# Shaping an antibody against thioredoxin

The target is a thioredoxin from Eurotiomycetidae: MVVQEIKNRGDYDKALAGEKLVLIDCFATWCGPCKAIAPKVDEFSETFAAEVDVYKVDVDECSELAAELGVRAMPTFIFFKNGQKLESVAGASPEPILAAINKFK

The starting binder is an antibody Fv: VH: QVQLVQSGAEVKKPGSSVKVSCKASGGTLSDYVVSWVRQAPGQGLEWMGGIFASSGTTNYAQKFQGRVTITADESTSTAYMELSSLRSEDTAVYYCARDIQSGEIPQGFDVWGQGTMVTVSS VL: QSVLTQPPSVSGAPGQRVTISCTGGNSNIGNRGKVHWYQQLPGAAPKLLIYGNFILMSGVPDRFSGSQSGTSASLAITGLQADDEADYYCQSYDKSTNLVFFGGGTQLTVL

Structure prediction before any mutation:
Amino acid sequence: MVVQEIKNRGDYDKALAGEKLVLIDCFATWCGPCKAIAPKVDEFSETFAAEVDVYKVDVDECSELAAELGVRAMPTFIFFKNGQKLESVAGASPEPILAAINKFK
Amino acid sequence: QVQLVQSGAEVKKPGSSVKVSCKASGGTLSDYVVSWVRQAPGQGLEWMGGIFASSGTTNYAQKFQGRVTITADESTSTAYMELSSLRSEDTAVYYCARDIQSGEIPQGFDVWGQGTMVTVSS
Amino acid sequence: QSVLTQPPSVSGAPGQRVTISCTGGNSNIGNRGKVHWYQQLPGAAPKLLIYGNFILMSGVPDRFSGSQSGTSASLAITGLQADDEADYYCQSYDKSTNLVFFGGGTQLTVL
Repeated sequence: MVVQEIKNRGDYDKALAGEKLVLIDCFATWCGPCKAIAPKVDEFSETFAAEVDVYKVDVDECSELAAELGVRAMPTFIFFKNGQKLESVAGASPEPILAAINKFK
Repeated sequence: QVQLVQSGAEVKKPGSSVKVSCKASGGTLSDYVVSWVRQAPGQGLEWMGGIFASSGTTNYAQKFQGRVTITADESTSTAYMELSSLRSEDTAVYYCARDIQSGEIPQGFDVWGQGTMVTVSS
Repeated sequence: QSVLTQPPSVSGAPGQRVTISCTGGNSNIGNRGKVHWYQQLPGAAPKLLIYGNFILMSGVPDRFSGSQSGTSASLAITGLQADDEADYYCQSYDKSTNLVFFGGGTQLTVL
């Protein structure tokens, strides 16, 4: 329902432990496009609450995890299911994110 | 979108001082480190020091300690760098830059002023 | 001598890959240090290209990339173009001194 923040490896492991689709919003506090799309990501989290668990990761606070996830641009949205990475969507456009949600849910 | 606009070019005599201003528009200096970086002709970038504007806390590179003073005026969104006891080797372009992240520990500089040429000659 | 060491120059032909190294120590690049990369075109202020070792700033082509290992960082440029001819600087914060350091700069020539 509310987008939850992953603050460490333990949070990340718990987020990926289930069978539900997982969306991770990789952001930075200084990233204007990240701030601009955040309300839409919140809307997706509410709209698809039965199908998708939505999380966020601050790349400055979790830099090693961001590197492991392959984050190269801001924002980056990464999809997982059953612990397996499915797709990565870079940029602040809601249409590709929605398309990925519908594809994998 | 924040912009940094610096004061104009200066020609100075050895032994004098120069004070360069750096005004922010479209944003704030509060809660950010503002740094001064200089570049002599044909040379690399050299960090001189910085100020965390809201507390007034400064750090200076060892080379400039005792000659450089960095200040900020939050009410005008303006930072200043003063370099004293000028020598010919102080001839350079002086840039101000604001840190990308709020906080007292500088990370990286995404906004730069246009640069101010300071020429020190007799 | 600079705390962060870069080669003074590198060159490459159009379409090639070049890398620019930045070598420091445990207090600035190592131990989770963040290295930033700047491009400086002639007569211009530096422009931040890569934030925090590997994140491309908005508008930077994806043929630019950054990496970090141990106490060294690297900027790689693939598909080299004439417009890439510029000076490149690495920069980090040194935790032991609380100071900012720039590398000495690398002049990239496109042949």

The site combines target loop residues W30, V59 to E61 and V71 to M74 with helical residues P33, S63, E64 and A67. It offers an aromatic ring, acidic side chains and a nonpolar patch.

Every structure and binding outcome here is computed rather than measured. Residues are numbered sequentially along each chain, not by an antibody scheme. Each design is made from, and compared with, the best so far, called the template.

## 1. Heavy-chain I100P and Q101F

In CDR-H3, I100 packs against target W30, while Q101 grazes target T29, W30 and D60. Is the I100P, Q101F variant a weaker or stronger partner?

Far weaker, the prediction says, and the template stays. No reliable binding pose emerges. Proline may distort the loop, or phenylalanine may sit badly beside an acid; this pair cannot tell us which.

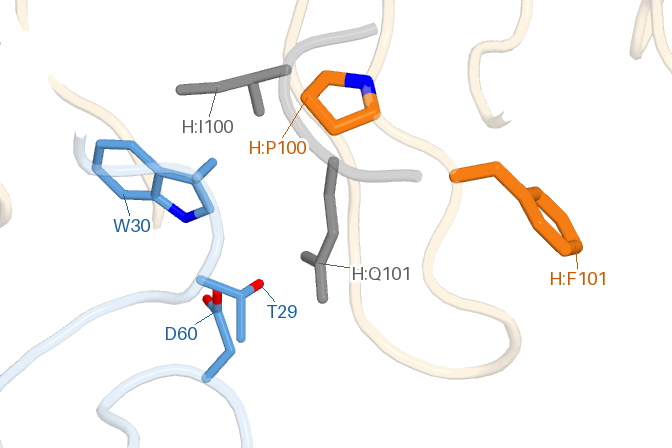
Heavy-chain I100P and Q101F are laid onto the template's pose near target T29, W30 and D60, with old side chains gray, new ones orange and target residues blue. Dashes in these pictures mark polar contacts in a single prediction; some don't hold up in repeat predictions, and the text doesn't count them.

## 2. Light-chain L56F

L56, in CDR-L2, makes a backbone-to-backbone hydrogen bond with target R72. Could L56F boost binding?

No, predicted binding stays about level, so leucine remains. F56 keeps the bond and adds packing against target R72 and A73. The backbone probably does the useful work here, since the extra contact brings no clear gain.

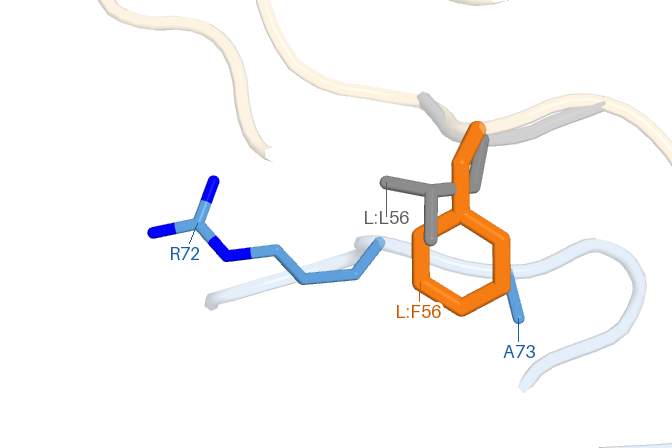
Light-chain L56F is shown with target R72 and A73.

## 3. Light-chain R32N and F54Y

R32, in CDR-L1, packs against target E64 and forms a salt bridge with it. F54, in CDR-L2, rests on target A66, A67 and V71. Do R32N and F54Y do anything to binding at all?

Not really: the pair is predicted to be neutral and is not kept. N32 only brushes E64, and Y54 packs on A67 alone. The salt bridge seems dispensable and tyrosine tolerable, although opposing effects could be cancelling.

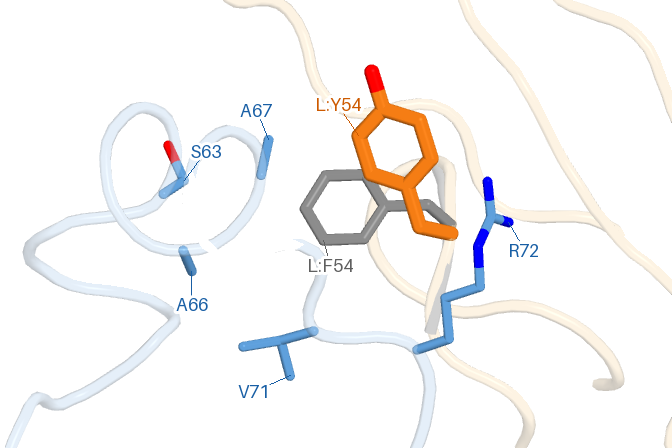
Light-chain F54Y is shown with target S63, A66, A67, V71 and R72.

## 4. Light-chain Y51I and F54R

Framework residue Y51 packs on target W30 and D60 and hydrogen-bonds to D60. F54 covers target A66, A67 and V71. Does binding rise after Y51I and F54R?

No, predicted binding falls sharply, and the template stands. The model cannot place the binder with confidence. Isoleucine has no hydroxyl for D60, and arginine brings charge to a nonpolar patch; either could be responsible.

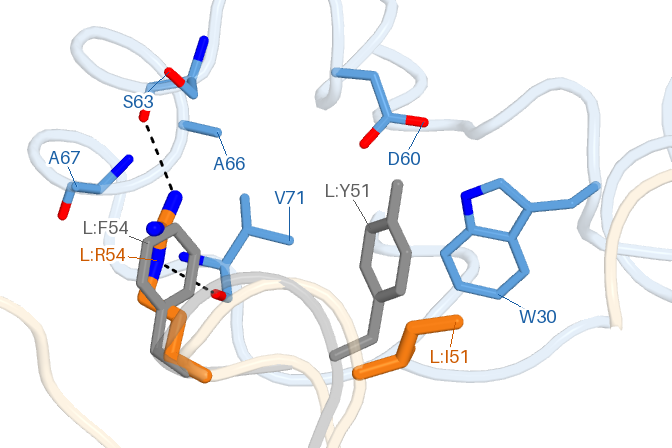
Light-chain Y51I and F54R are shown with target W30, D60, S63, A66, A67 and V71.

## 5. Light-chain K34R and F54D

K34, in CDR-L1, forms a salt bridge with target D60 and a hydrogen bond to its backbone. F54 lies against target A66, A67 and V71. How do K34R and F54D affect recognition?

Predicted recognition suffers badly, with no dependable pose, so both are dropped. Arginine keeps the charge but changes its geometry, while aspartate is costly to bury against nonpolar residues. Their effects cannot be separated.

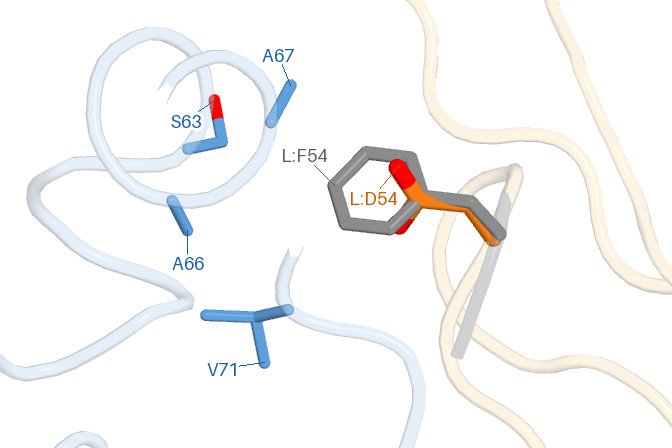
Light-chain F54D is laid onto the template's pose near target S63, A66, A67 and V71.

## 6. Light-chain F54K

Now only F54, the ring on target A66, A67 and V71, changes. Is the F54K variant predicted to bind more strongly?

No, it is predicted to bind more weakly, and phenylalanine stays. The pose is uncertain, but this substitution stands alone, so the loss belongs to position 54. A flexible, charged chain probably covers this patch less well than an aromatic ring.

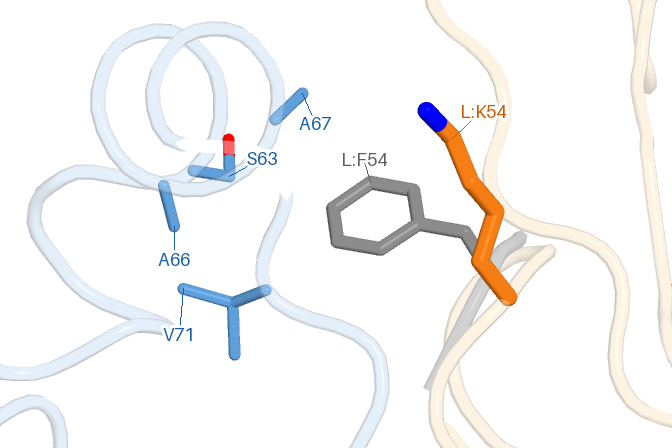
Light-chain F54K is shown with target S63, A66, A67 and V71.

## 7. Heavy-chain Q101V and light-chain M57L

Q101 lightly touches target T29, W30 and D60, and M57, in CDR-L2, packs on W30. Do Q101V and M57L make a weaker or stronger partner?

Much weaker, by prediction, so neither is retained. No convincing pose is found. Valine offers D60 no polar partner, and branched leucine may fit against W30 less easily than flexible methionine, but neither explanation is tested alone.

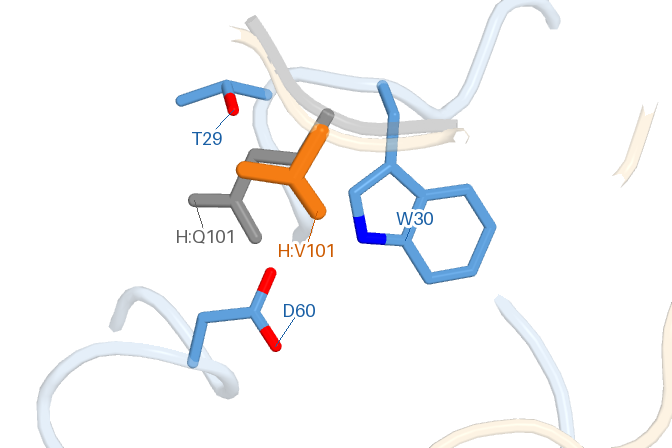
Heavy-chain Q101V is shown with target T29, W30 and D60.

## 8. Heavy-chain I100W and Q101K

I100 rests on target W30, with Q101 just reaching target T29, W30 and D60. Could I100W and Q101K boost binding?

No, they are expected to reduce it greatly, and the template is unchanged. The pose is unresolved. Lysine could in principle pair with D60, so crowding by tryptophan is a plausible culprit, though lysine is not cleared.

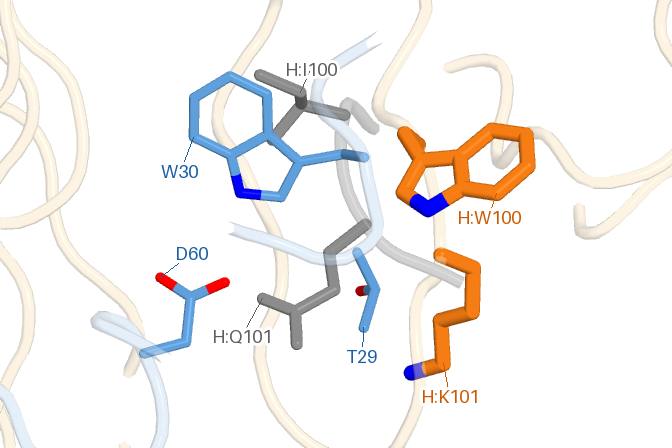
Heavy-chain I100W and Q101K are shown with target T29, W30 and D60.

## 9. Heavy-chain G108A and light-chain L56A

G108, in CDR-H3, has no steady target contact, and L56 bonds backbone to backbone with target R72. Do G108A and L56A do anything to binding?

Yes, they strengthen it in the prediction, and this design becomes the template. A56 keeps the backbone bond, A108 still makes no steady contact, and light-chain F54 loses its packing on target V71. These contacts do not explain the gain. Replacing glycine may steady CDR-H3, but neither substitution can take sole credit.

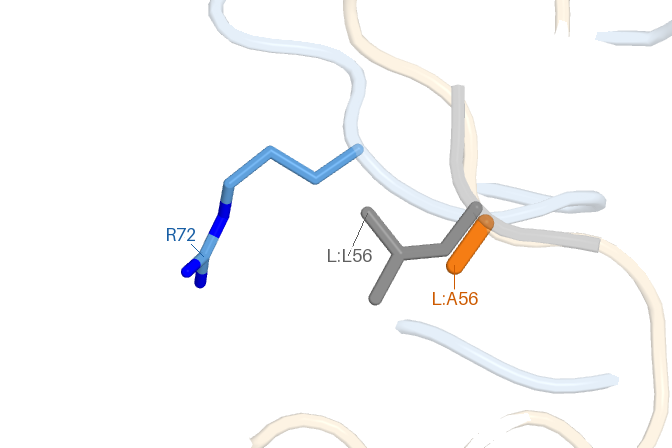
Light-chain L56A is shown with target R72.

## 10. Heavy-chain Q101H and light-chain Y51I

Q101 skims target W30 and D60, whereas Y51 packs on both and hydrogen-bonds to D60. Does binding rise after Q101H and Y51I?

No, computed binding falls, and both are discarded. H101 packs on W30 and D60 and hydrogen-bonds to D60, while I51 retains only W30. Histidine's new contacts apparently do not make up for those the tyrosine supplied.

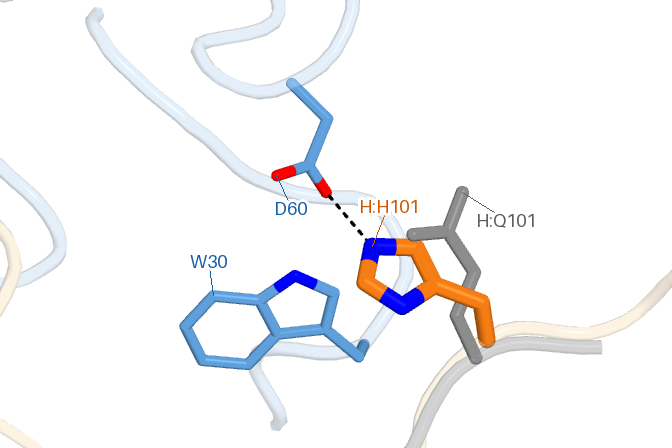
Heavy-chain Q101H is shown with target W30 and D60.

## 11. Heavy-chain Q101R

This time Q101, with its slight touch on target W30 and D60, changes alone. What does Q101R do to recognition?

Predicted recognition improves, and R101 enters the template. It packs against D60 and forms a salt bridge with it, while light-chain framework residue G66 gains a backbone hydrogen bond to target R72. Arginine's reach and positive charge likely suit this acidic spot. Lysine was tried only alongside I100W, so we cannot say whether charge alone would do.

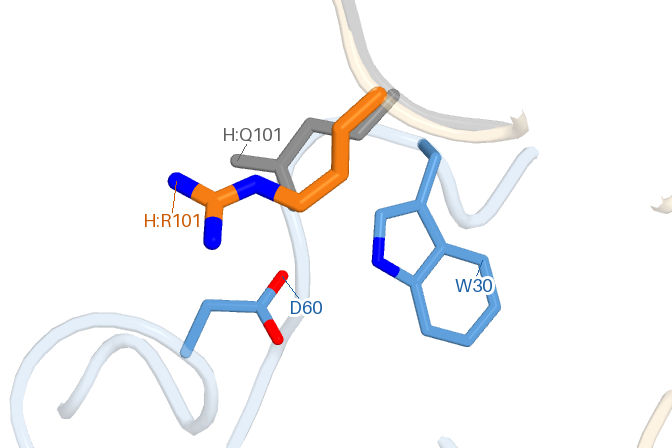
Heavy-chain Q101R is shown with target W30 and D60.

## 12. Heavy-chain I100Y and E104K

I100 packs on target W30, while E104, also in CDR-H3, has no steady target contact. Is the I100Y, E104K variant predicted to bind more strongly?

No, it is predicted to bind far more weakly and is set aside. No trustworthy pose remains. Tyrosine may be too bulky beside W30, as tryptophan may have been, although the charge reversal could also disturb the loop.

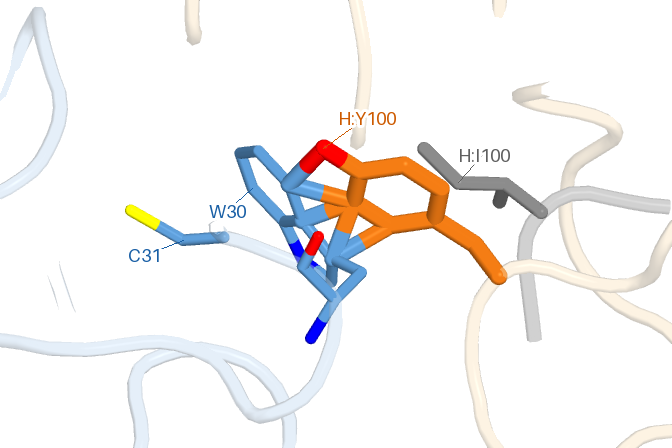
Heavy-chain I100Y is shown with target W30 and C31.

## 13. Light-chain Y51H

Y51 lies against target W30 and D60, hydrogen-bonding to the latter. Is the Y51H variant a weaker or stronger partner?

Far weaker in the model, with no secure pose, so tyrosine stays. Histidine is also aromatic and can hydrogen-bond, but it is shorter and more polar. The position probably needs tyrosine's reach to serve both target residues at once.

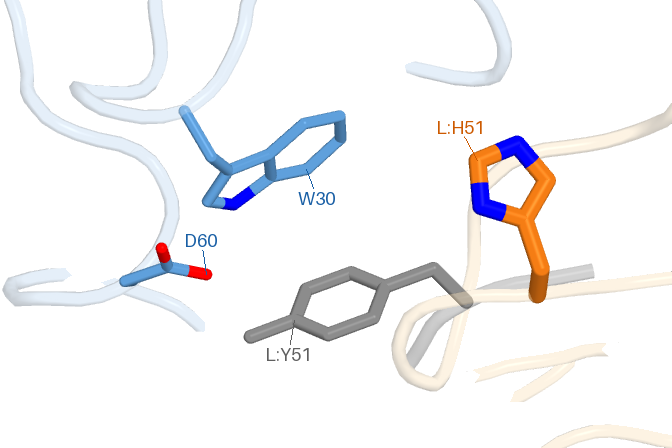
Light-chain Y51H is shown with target W30 and D60.

## 14. Heavy-chain Q107S and light-chain R32N

Q107, in CDR-H3, makes no steady target contact. R32 packs on target E64 and forms a salt bridge with it. Could Q107S and R32N boost binding?

Yes, they are predicted to boost it, and both join the template. N32 packs on E64 and hydrogen-bonds to it, light-chain K34 gains a hydrogen bond to target S63, and S107 has no steady contact. A compact amide may fit well here. Yet R32N was part of a neutral pair in design 3, so the gain may depend on Q107S or the surrounding residues.

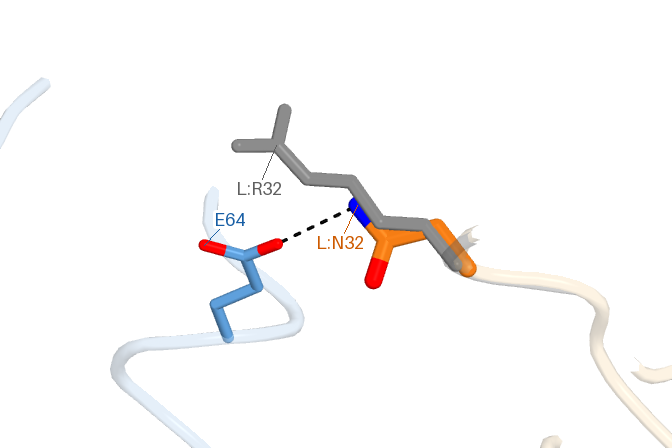
Light-chain R32N is shown with target E64.

## 15. Heavy-chain R101Y and light-chain F54N

R101 packs on target D60 and now forms salt bridges with D60 and E61. F54 packs on target A67 and R72. Do R101Y and F54N do anything to binding?

Yes, they weaken predicted binding severely, and the template holds. The binder has no well-defined pose. Losing the charge at 101 and the ring at 54 could each contribute, in line with the earlier single substitutions.

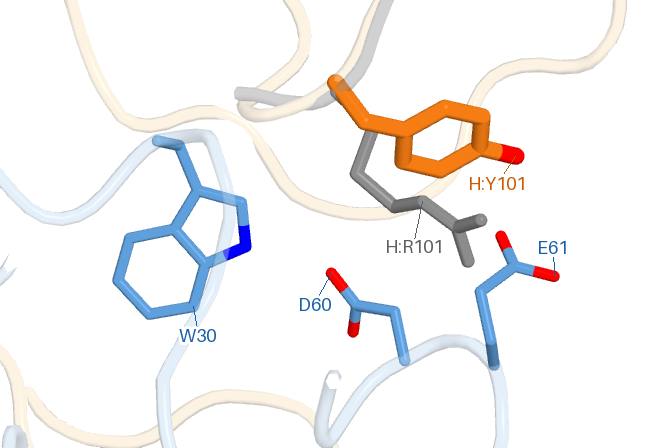
Heavy-chain R101Y is laid onto the template's pose near target W30, D60 and E61.

## 16. Light-chain N32G and Y51Q

N32 packs against and hydrogen-bonds to target E64. Y51 does the same with target D60 and also rests on W30. Does binding rise after N32G and Y51Q?

No, modelled binding drops steeply, and neither is carried forward. The pose is doubtful. Glycine leaves no side chain for E64, and glutamine can hydrogen-bond but has no ring for W30; both losses may matter.

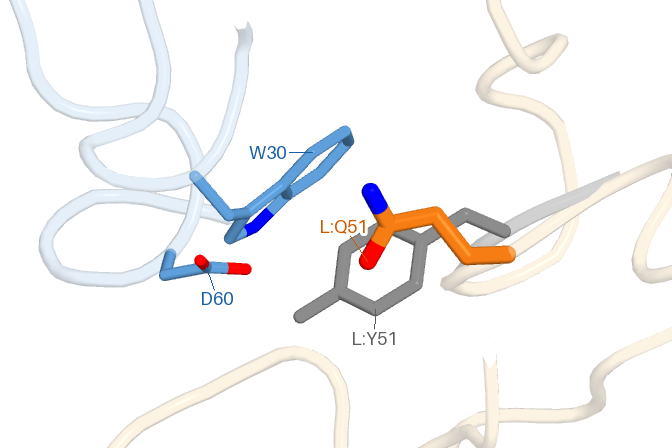
Light-chain Y51Q is laid onto the template's pose near target W30 and D60.

## 17. Heavy-chain I100V and light-chain Y51V

Both I100 and Y51 pack on target W30, and Y51 also packs on and hydrogen-bonds to target D60. How do I100V and Y51V affect recognition?

Predicted recognition suffers greatly, without a credible pose, so the template is kept. Two smaller side chains probably leave W30 poorly covered and D60 without the hydroxyl. Given the other results at 51, this says little about valine at 100.

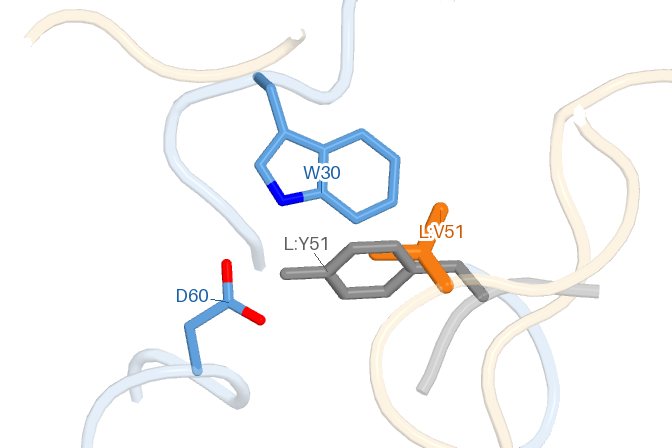
Light-chain Y51V is shown with target W30 and D60.

## 18. Light-chain I55Y

I55, in CDR-L2, nestles among target V59, V71, A73 and M74. Is the I55Y variant predicted to bind more strongly?

No, it is predicted to bind more weakly, and isoleucine stays. Y55 still packs on V59, V71 and M74 but trades A73 for R72, and light-chain G66 loses its backbone hydrogen bond to R72. The larger ring probably shifts the fit against this target loop.

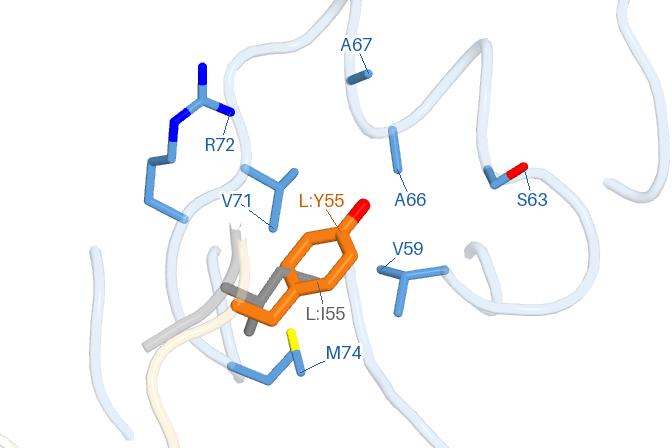
Light-chain I55Y is shown with target V59, S63, A66, A67, V71, R72 and M74.

## What does this target want from a binder?

The best overall is design 14, which carries heavy-chain Q101R, Q107S and G108A with light-chain R32N and L56A. It is predicted to bind far better than the starting antibody, with a confidently modelled interface.

Its sequence is: VH: QVQLVQSGAEVKKPGSSVKVSCKASGGTLSDYVVSWVRQAPGQGLEWMGGIFASSGTTNYAQKFQGRVTITADESTSTAYMELSSLRSEDTAVYYCARDIRSGEIPSAFDVWGQGTMVTVSS VL: QSVLTQPPSVSGAPGQRVTISCTGGNSNIGNNGKVHWYQQLPGAAPKLLIYGNFIAMSGVPDRFSGSQSGTSASLAITGLQADDEADYYCQSYDKSTNLVFFGGGTQLTVL

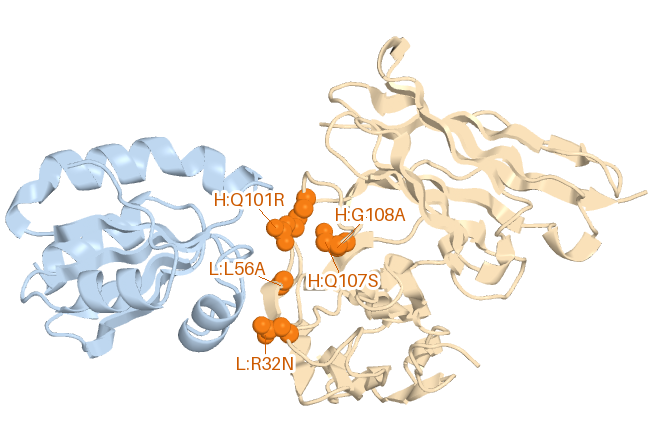
The final complex is shown with the target pale blue, the binder pale orange and side chains that differ from the start as orange spheres.

Around target W30, the predictions favor nonpolar packing from heavy-chain I100, light-chain M57 and light-chain Y51. The tyrosine also hydrogen-bonds to target D60, and every design replacing it fares worse. I100 and M57 were changed only in pairs, so the case for each is less direct.

For the acidic surface, they favor arginine at heavy-chain 101, pairing with target D60 and E61. Not every acid needs a salt bridge: light-chain N32 meets target E64 with a neutral hydrogen bond, while light-chain K34 bonds to target S63.

In CDR-L2, they favor an aromatic ring at light-chain 54 over target A67 and a branched aliphatic side chain at 55 among target V59, V71, A73 and M74. Light-chain 56 binds target R72 through its backbone, so alanine suffices. Heavy-chain S107 and A108 arrive in favorable pairs, but any benefit is presumably indirect.

The predictions argue against replacing light-chain Y51, putting charged or small polar residues at light-chain 54, or enlarging light-chain 55 to tyrosine. Less certainly, they also disfavor proline or large rings at heavy-chain 100.